Target, a bacterial isochorismatase family protein: MSYPIDRTAYLLVDPYNDFLSEGGRIYPLIEPIATDVGLLDNLRALDRAVRARGIPVFIVPHRRWEAGDYQDWDHPTPTQCKIMHGHHFARGEWGGEWHPDFAPKEGDTIVAEHWGASGFANTDLDFRLKQKGISHVIIVGLLANTCIEATARFAAELGYHVTLVRDATAAFRQDMMHAAHELNGPTFAHAILSTDELIANLGGPAAGQGD

Starting minibinder, 76 residues: MSIEEFEKKVEELYEKTKENITDDMTVNEALIMFNQFLGSLLTIFPDEEEYEVLMKYIKKVKKEAKKLRKKFKKKR

Predicted starting complex, target first:
């Protein structure tokens, strides 16, 4: 399959130190799967490949925790309660900062933070994608069975062509990875590829990418 | 689940995981097995108390990994 490069966007979900860096609060819990699939190297390869082709990069961030978040909510989810008590992705702390290899660069779009799981829910993501004429989204980052899956389901419902990259994500357990890519993903994702398969399908770098 | 019940289940799974480590595993294979047992108790992010328990066992796993590396060197 091939991608219409001029209508394709790369969505990088939750590239926080808490998720991706040694010392992050969540990294030790996803690290066995991350190491097994080569997550960090795959994200680096994808970052290079999409930028070389002029594919716009969108940072799709979960709400960074601040004191007071969720406290007066009538219906906080179990995850929101855990974030409230665990201070995950805390604003003003290193865990809530971007991993240095995946920090936004000039020209990247940083989407409004979402409060739940989907990067589309009550954010400017859909609006910004449409303003760039995007029809195809490639969704990577963390976690495979939560923010990635929710964001991808919303994208499909909003009429985008959806690609999941099964080795550019991770989860706490192997059965969660299986659920995301073998059970749930085939019902809504138009493609579920490896990093290498995706890069092959993107074709050669754009002519004149440099100058 | 109370934090006491959580810690007890982590200990049980840790000991079961140790039983399943074989002499023909690499250090990386054993580390993956140990770290994955911690995730088996999680469906969502850990809270502060759960995090502290998990970090205690991650440290135990790293010590076991060092023992396995020394054992592997002696086989040579």
């Amino acid at each position: 399959m091939s991608y219409p490069i001029d209508r394709t966007a790369y969505l990088l979900v939750d590239p926080y130190n808490d998720f991706l860096s040694e010392g992050g609060r969540i990294y030790p819990l996803i690290e066995p799967i991350a190491t097994d699939v080569g997550l960090l190297d795959n994200l680096r390869a994808l970052d290079r490949a999409v930028r070389a082709r002029g594919i716009p990069v969108f940072i799709v961030p979960h709400r960074r925790w601040e004191a007071g978040d969720y406290q007066d909510w009538d219906h906080p989810t179990p995850t929101q309660c855990k974030i409230m008590h665990g201070h995950h992705f805390a604003r003003g702390e290193w865990g809530g900062e971007w991993h240095p290899d995946f920090a936004p660069k000039e020209g990247d779009t940083i989407v409004a933070e979402h409060w739940g799981a989907s990067g589309f829910a009550n954010t400017d993501l859909d609006f910004r994608l449409k303003q760039k004429g995007i029809s195809h989204v490639i969704i990577v980052g963390l976690l495979a069975n939560t923010c990635i899956e929710a964001t991808a389901r919303f994208a499909a419902e909003l009429g985008y062509h959806v690609t999941l990259v099964r080795d550019a994500t991770a989860a706490f357990r192997q059965d969660m990875m299986h659920a995301a890519h073998e059970l749930n993903g085939p019902t809504f994702a138009h493609a579920i590829l490896s990093t290498d398969e995706l890069i092959a399908n993107l074709g050669g770098p754009a002519a004149g990418q440099g100058d | 689940m109370s934090i006491e019940e959580f810690e007890k289940k982590v200990e049980e799974l840790y000991e079961k995981t140790k039983e399943n480590i074989t002499d023909d595993m690499t250090v990386n294979e054993a580390l993956i097995m140990f770290n994955q047992f911690l995730g088996s108790l999680l469906t969502i992010f850990p809270d502060e108390e759960e995090y502290e328990v998990l970090m205690k066992y991650i440290k135990k796993v790293k010590k076991e990994a060092k023992k396995l590396r020394k054992k592997f060197k002696k086989k040579r």

The site centred on a largely hydrophobic pocket formed by target F19, I26, T79, I83, H88, L143 and F172. Binder F45 reached into it from the loop between helices 2 and 3. Helix 2 rested on target P32, while helix 3 met target R25, P28, L29 and K82. All structures and outcomes here were computed, and binding was never measured.

## Design 1: Y57->F

Y57->F made the modelled interaction much weaker than that of the starting design, which remained the running best. Binder Y57, in helix 3, had no lasting contact with the target, yet without its hydroxyl the binder could not be placed reliably. The contacts do not explain this.

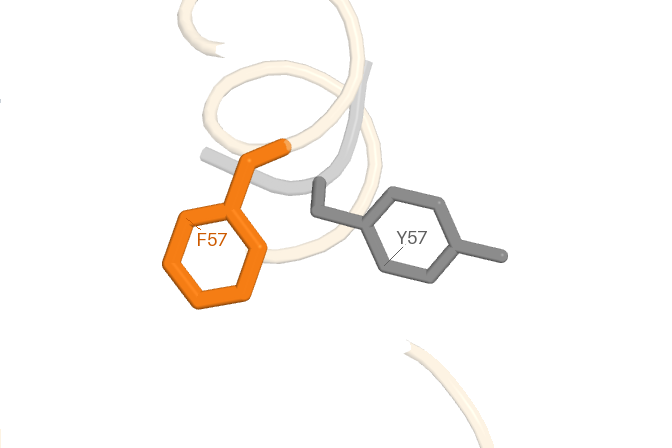
Y57->F overlaid on the earlier pose, old side chain gray and new orange, with no target residue (blue in other close-ups) near enough to draw. Throughout, dashed lines are the polar contacts of just the one model drawn; the text follows the consensus of the predictions, so the two can differ.

## Design 2: Q36->F + P46->M

With Q36->F + P46->M, computed binding went down sharply. Binder Q36 in helix 2 had leaned on target P32, and loop residue P46 had touched target L29 while its backbone hydrogen-bonded to target H88. Losing proline may have loosened the loop, though the bulky phenylalanine could also be responsible.

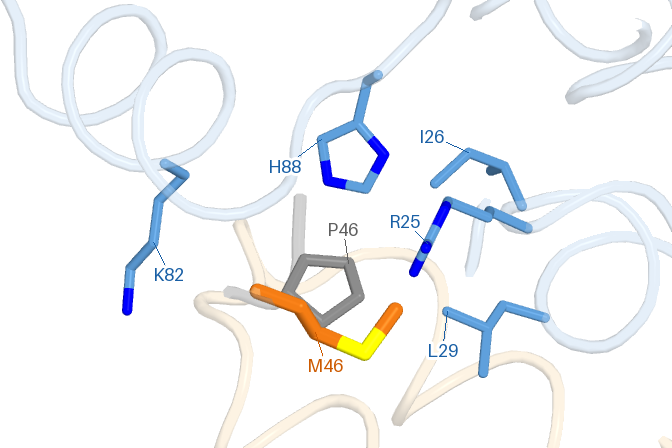
P46->M on the earlier pose, with target R25, I26, L29, K82 and H88.

## Design 3: L13->N + F72->Y

The design with L13->N + F72->Y was predicted to bind far more weakly. Neither binder L13 in helix 1 nor F72 in helix 3 had consistently touched the target. Both became more polar, which might have disturbed the binder's own fold.

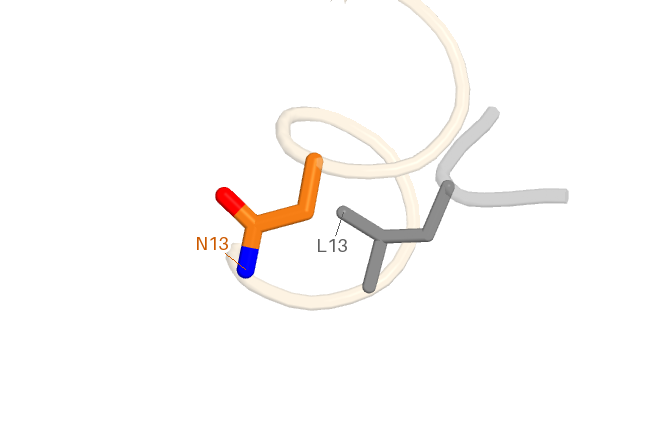
L13->N on the earlier pose, with no target residue nearby.

## Design 4: T43->I + P46->S

The modelled interaction became much weaker with T43->I + P46->S. In the binder loop, T43 had only grazed target R173 and M176, whereas P46 had engaged target L29 and H88. Serine lacks proline's rigid, nonpolar ring, a plausible cost that could not be separated from the effect of isoleucine.

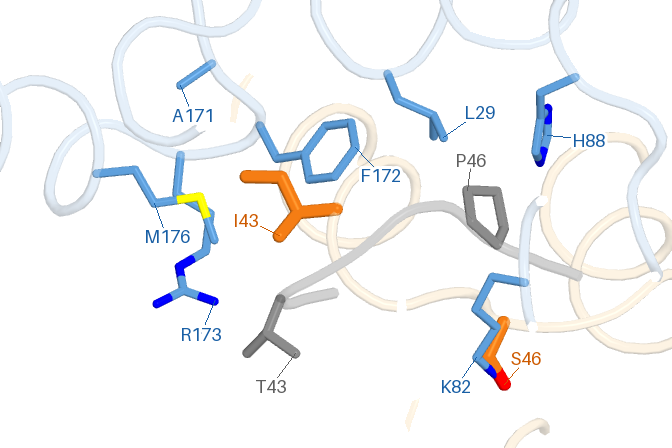
T43->I + P46->S on the earlier pose, with target L29, H88, R173 and M176.

## Design 5: P46->W + Y51->N

P46->W + Y51->N sent computed binding steeply down, leaving no dependable pose. Tryptophan may have been too large for the loop position beside target L29 and H88. In binder helix 3, asparagine also removed the aromatic ring that had lain against target R25.

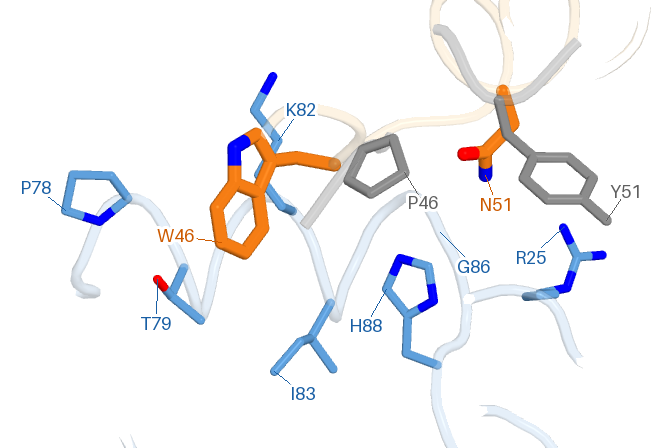
P46->W + Y51->N on the earlier pose, with target R25, K82, I83 and H88.

## Design 6: I32->V + L54->R

With I32->V + L54->R, the binder was predicted to bind more weakly. Its I32 in helix 2 had covered target P32, and its L54 in helix 3 had covered target L29. Valine offers less nonpolar surface and arginine brings charge to a hydrophobic patch, so either could have hurt.

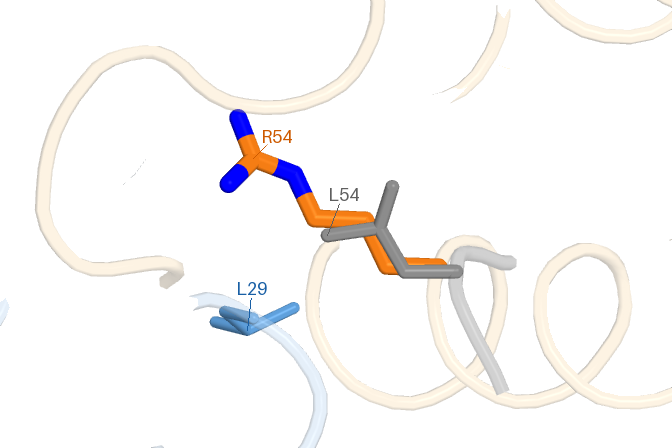
L54->R beside target L29.

## Design 7: I32->L + F45->A

Computed binding fell a long way with I32->L + F45->A. Binder F45 had filled the pocket around target I26, I83, L143 and F172, which alanine's methyl group cannot do. An emptied pocket is the likelier cause, although the reshaped side chain next to target P32 was not tested alone.

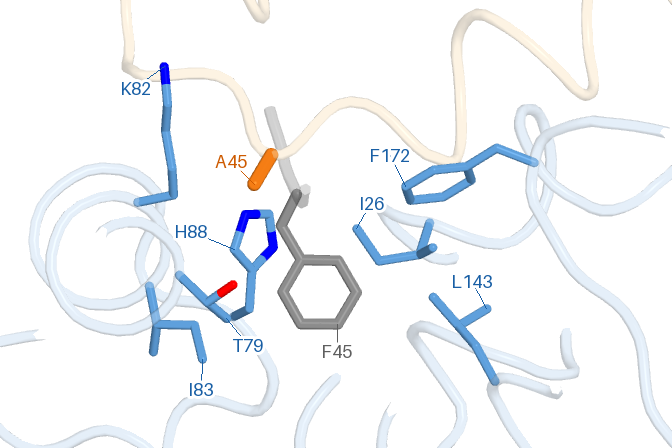
F45->A on the earlier pose, with target I26, T79, I83, H88, L143 and F172.

## Design 8: I32->V + I44->L

I32->V + I44->L greatly weakened the modelled interaction, so the starting design was still the running best. Binder I44, in the loop, had sat against target P78 and K82, and binder I32 against target P32. Both replacements were hydrophobic too, suggesting that size or branching mattered at one or both positions.

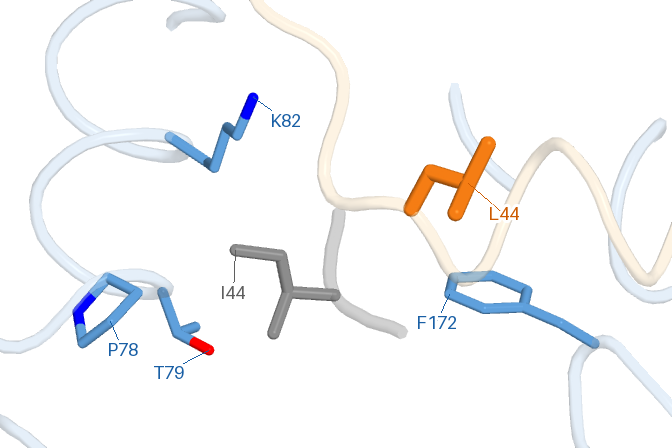
I44->L on the earlier pose, with target P78, T79, K82 and F172.

## Design 9: L13->Q + T43->V

The design with L13->Q + T43->V was predicted to bind more tightly and became the running best. Binder position 13 still made no regular target contact, and V43 gave up threonine's faint touch on target R173 and M176.

Elsewhere, binder N28 in helix 2 settled against target P32 and T35 and hydrogen-bonded to the P32 backbone. Binder N35 left target P32, and binder L42 lost its contact with target L29 and its backbone hydrogen bond to target R173. The gain may have come from this reseating, and neither substitution can be credited alone.

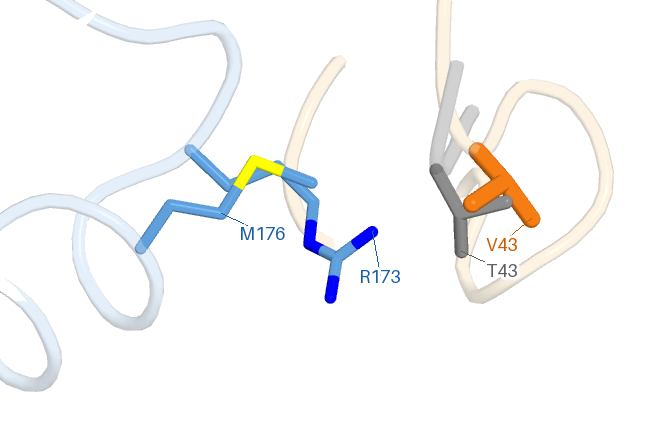
T43->V with target R173 and M176.

## Design 10: E48->K

Adding E48->K to design 9 drove computed binding sharply up, and the substitution was carried forward. Binder E48, at the start of helix 3, had formed a salt bridge with target R25, while lysine merely brushed target H85 and G86. However, binder L42 recovered its backbone hydrogen bond to target R173, and binder I44 came back against target P78 and K82. Releasing the salt bridge may have let the loop sit better.

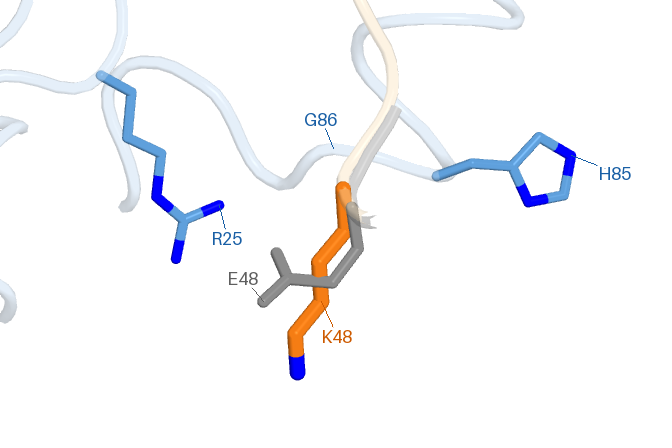
E48->K with target R25, H85 and G86.

## Design 11: E50->W

E50->W left the modelled interaction far weaker than in design 10, with the binder's placement uncertain. Binder E50 in helix 3 had made a salt bridge with target K82. Tryptophan is neutral and much larger, so lost charge pairing, added bulk or both probably caused the drop.

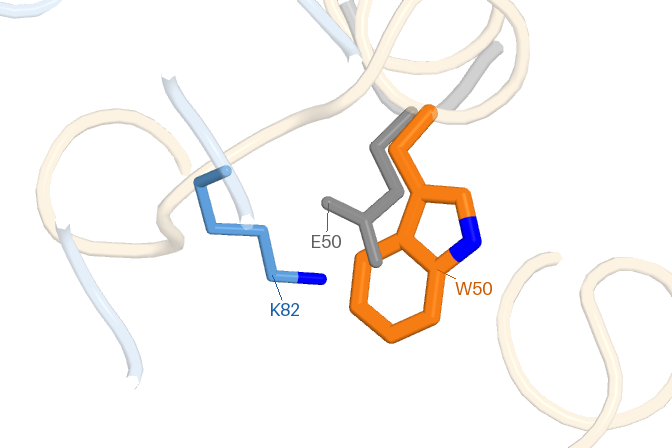
E50->W on the earlier pose, with target K82.

## Design 12: I44->K + Y51->M

After I44->K + Y51->M, computed binding went far down. Binder I44 had rested on target P78 and K82, where another lysine could be repelled. Methionine also removed the flat ring that binder Y51 had presented to target R25, and either change may have contributed.

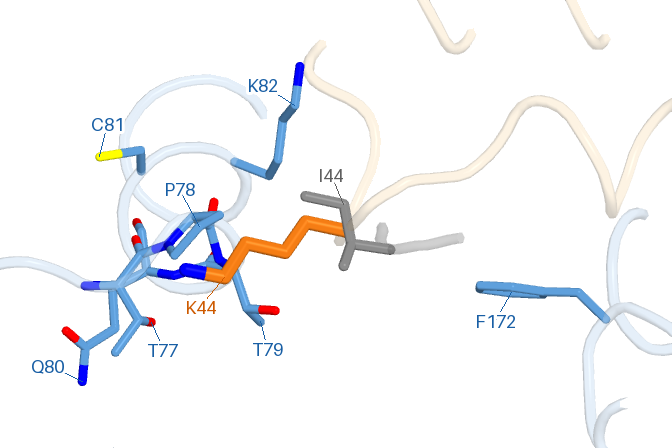
I44->K on the earlier pose, with target P78, T79, K82 and F172.

## Design 13: I32->N + Y51->F

I32->N + Y51->F made the modelled interaction stronger, and this design replaced design 10 as the running best. Binder I32 had touched target P32, D36 and Q174. Asparagine kept the P32 contact and hydrogen-bonded to target D36, as binder N28 now did too. An amide plausibly suits that carboxylate better than a hydrocarbon does.

Binder F51 stayed on target R25 and also reached target P28, which binder I58 no longer touched. The tyrosine hydroxyl thus appeared dispensable, but the gain belongs to the pair.

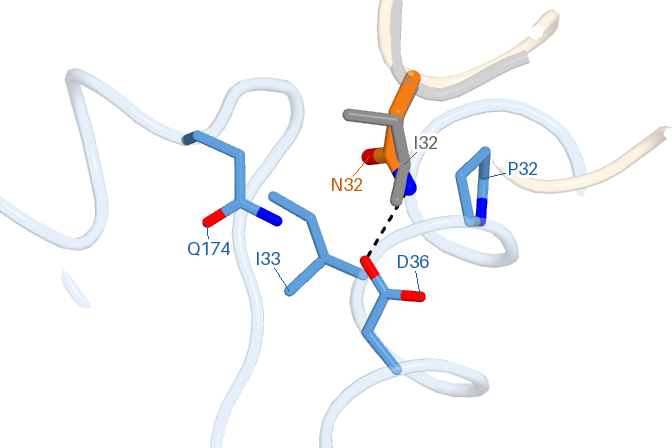
I32->N with target P32, I33, D36 and Q174.

## Design 14: N35->S + F51->L

With N35->S + F51->L, the binder was predicted to bind much more weakly than design 13. Its N35 in helix 2 had hydrogen-bonded to the backbones of target L29 and F172, a gap serine may be too short to span. Leucine may also have fitted target R25 and P28 less well than a flat ring.

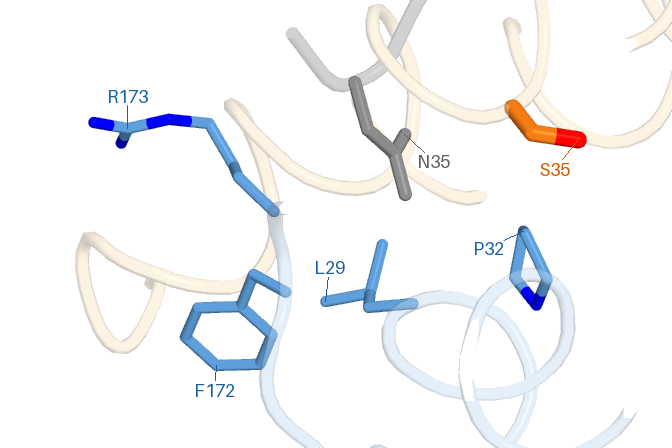
N35->S on the earlier pose, with target L29, P32, F172 and R173.

## Design 15: L42->Q + I44->L

Computed binding dropped heavily with L42->Q + I44->L. In the binder loop, L42 had nestled against target L29 and F172, a nonpolar setting that probably suits glutamine poorly. Leucine at 44 changed the branching beside target P78 and K82, as in design 8, but was never tried alone.

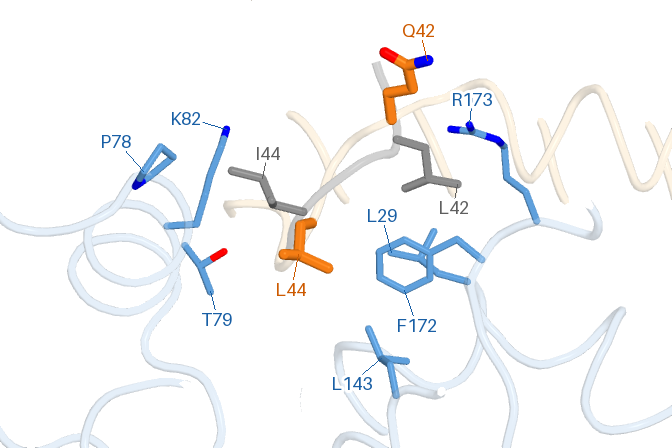
L42->Q + I44->L with target L29, P78, K82, F172 and R173.

## The overall best

Design 13 was the best overall, carrying L13->Q + I32->N + T43->V + E48->K + Y51->F. It had a confidently modelled interface and was predicted to bind far more tightly than the start.

Final sequence: MSIEEFEKKVEEQYEKTKENITDDMTVNEALNMFNQFLGSLLVIFPDKEEFEVLMKYIKKVKKEAKKLRKKFKKKR

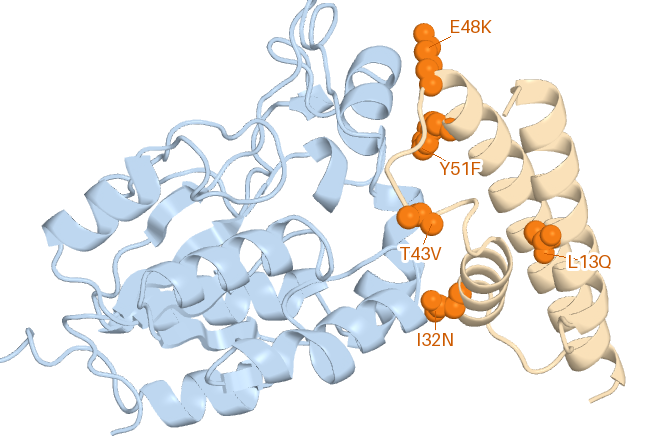
The whole final complex, target pale blue and binder pale orange, with side chains that differ from the start as orange spheres.

The predictions favored a hydrophobic binder loop: an aromatic F45 in the pocket, L42 against target L29 and F172, a beta-branched I44 against target P78 and K82, and proline at 46. The loop's backbone hydrogen-bonded to target H88 and R173.

Around it, they favored binder amides at 28 and 32 for target D36, at 35 for the target backbone, and at 36 for target Q174 and D175. Acidic binder D47 and E50 paired with target K82, an aromatic ring at 51 covered target R25 and P28, and nonpolar binder L54 and M55 met target L29 and P28. At 48, lysine was preferred to glutamate despite the lost salt bridge.

They disfavored E50->W and Y57->F individually. Shrinking F45, replacing P46 or I44, shortening N35, removing the ring at 51, and placing polar side chains at 42 or 54 also accompanied weaker predicted binding, though each was seen only alongside another substitution.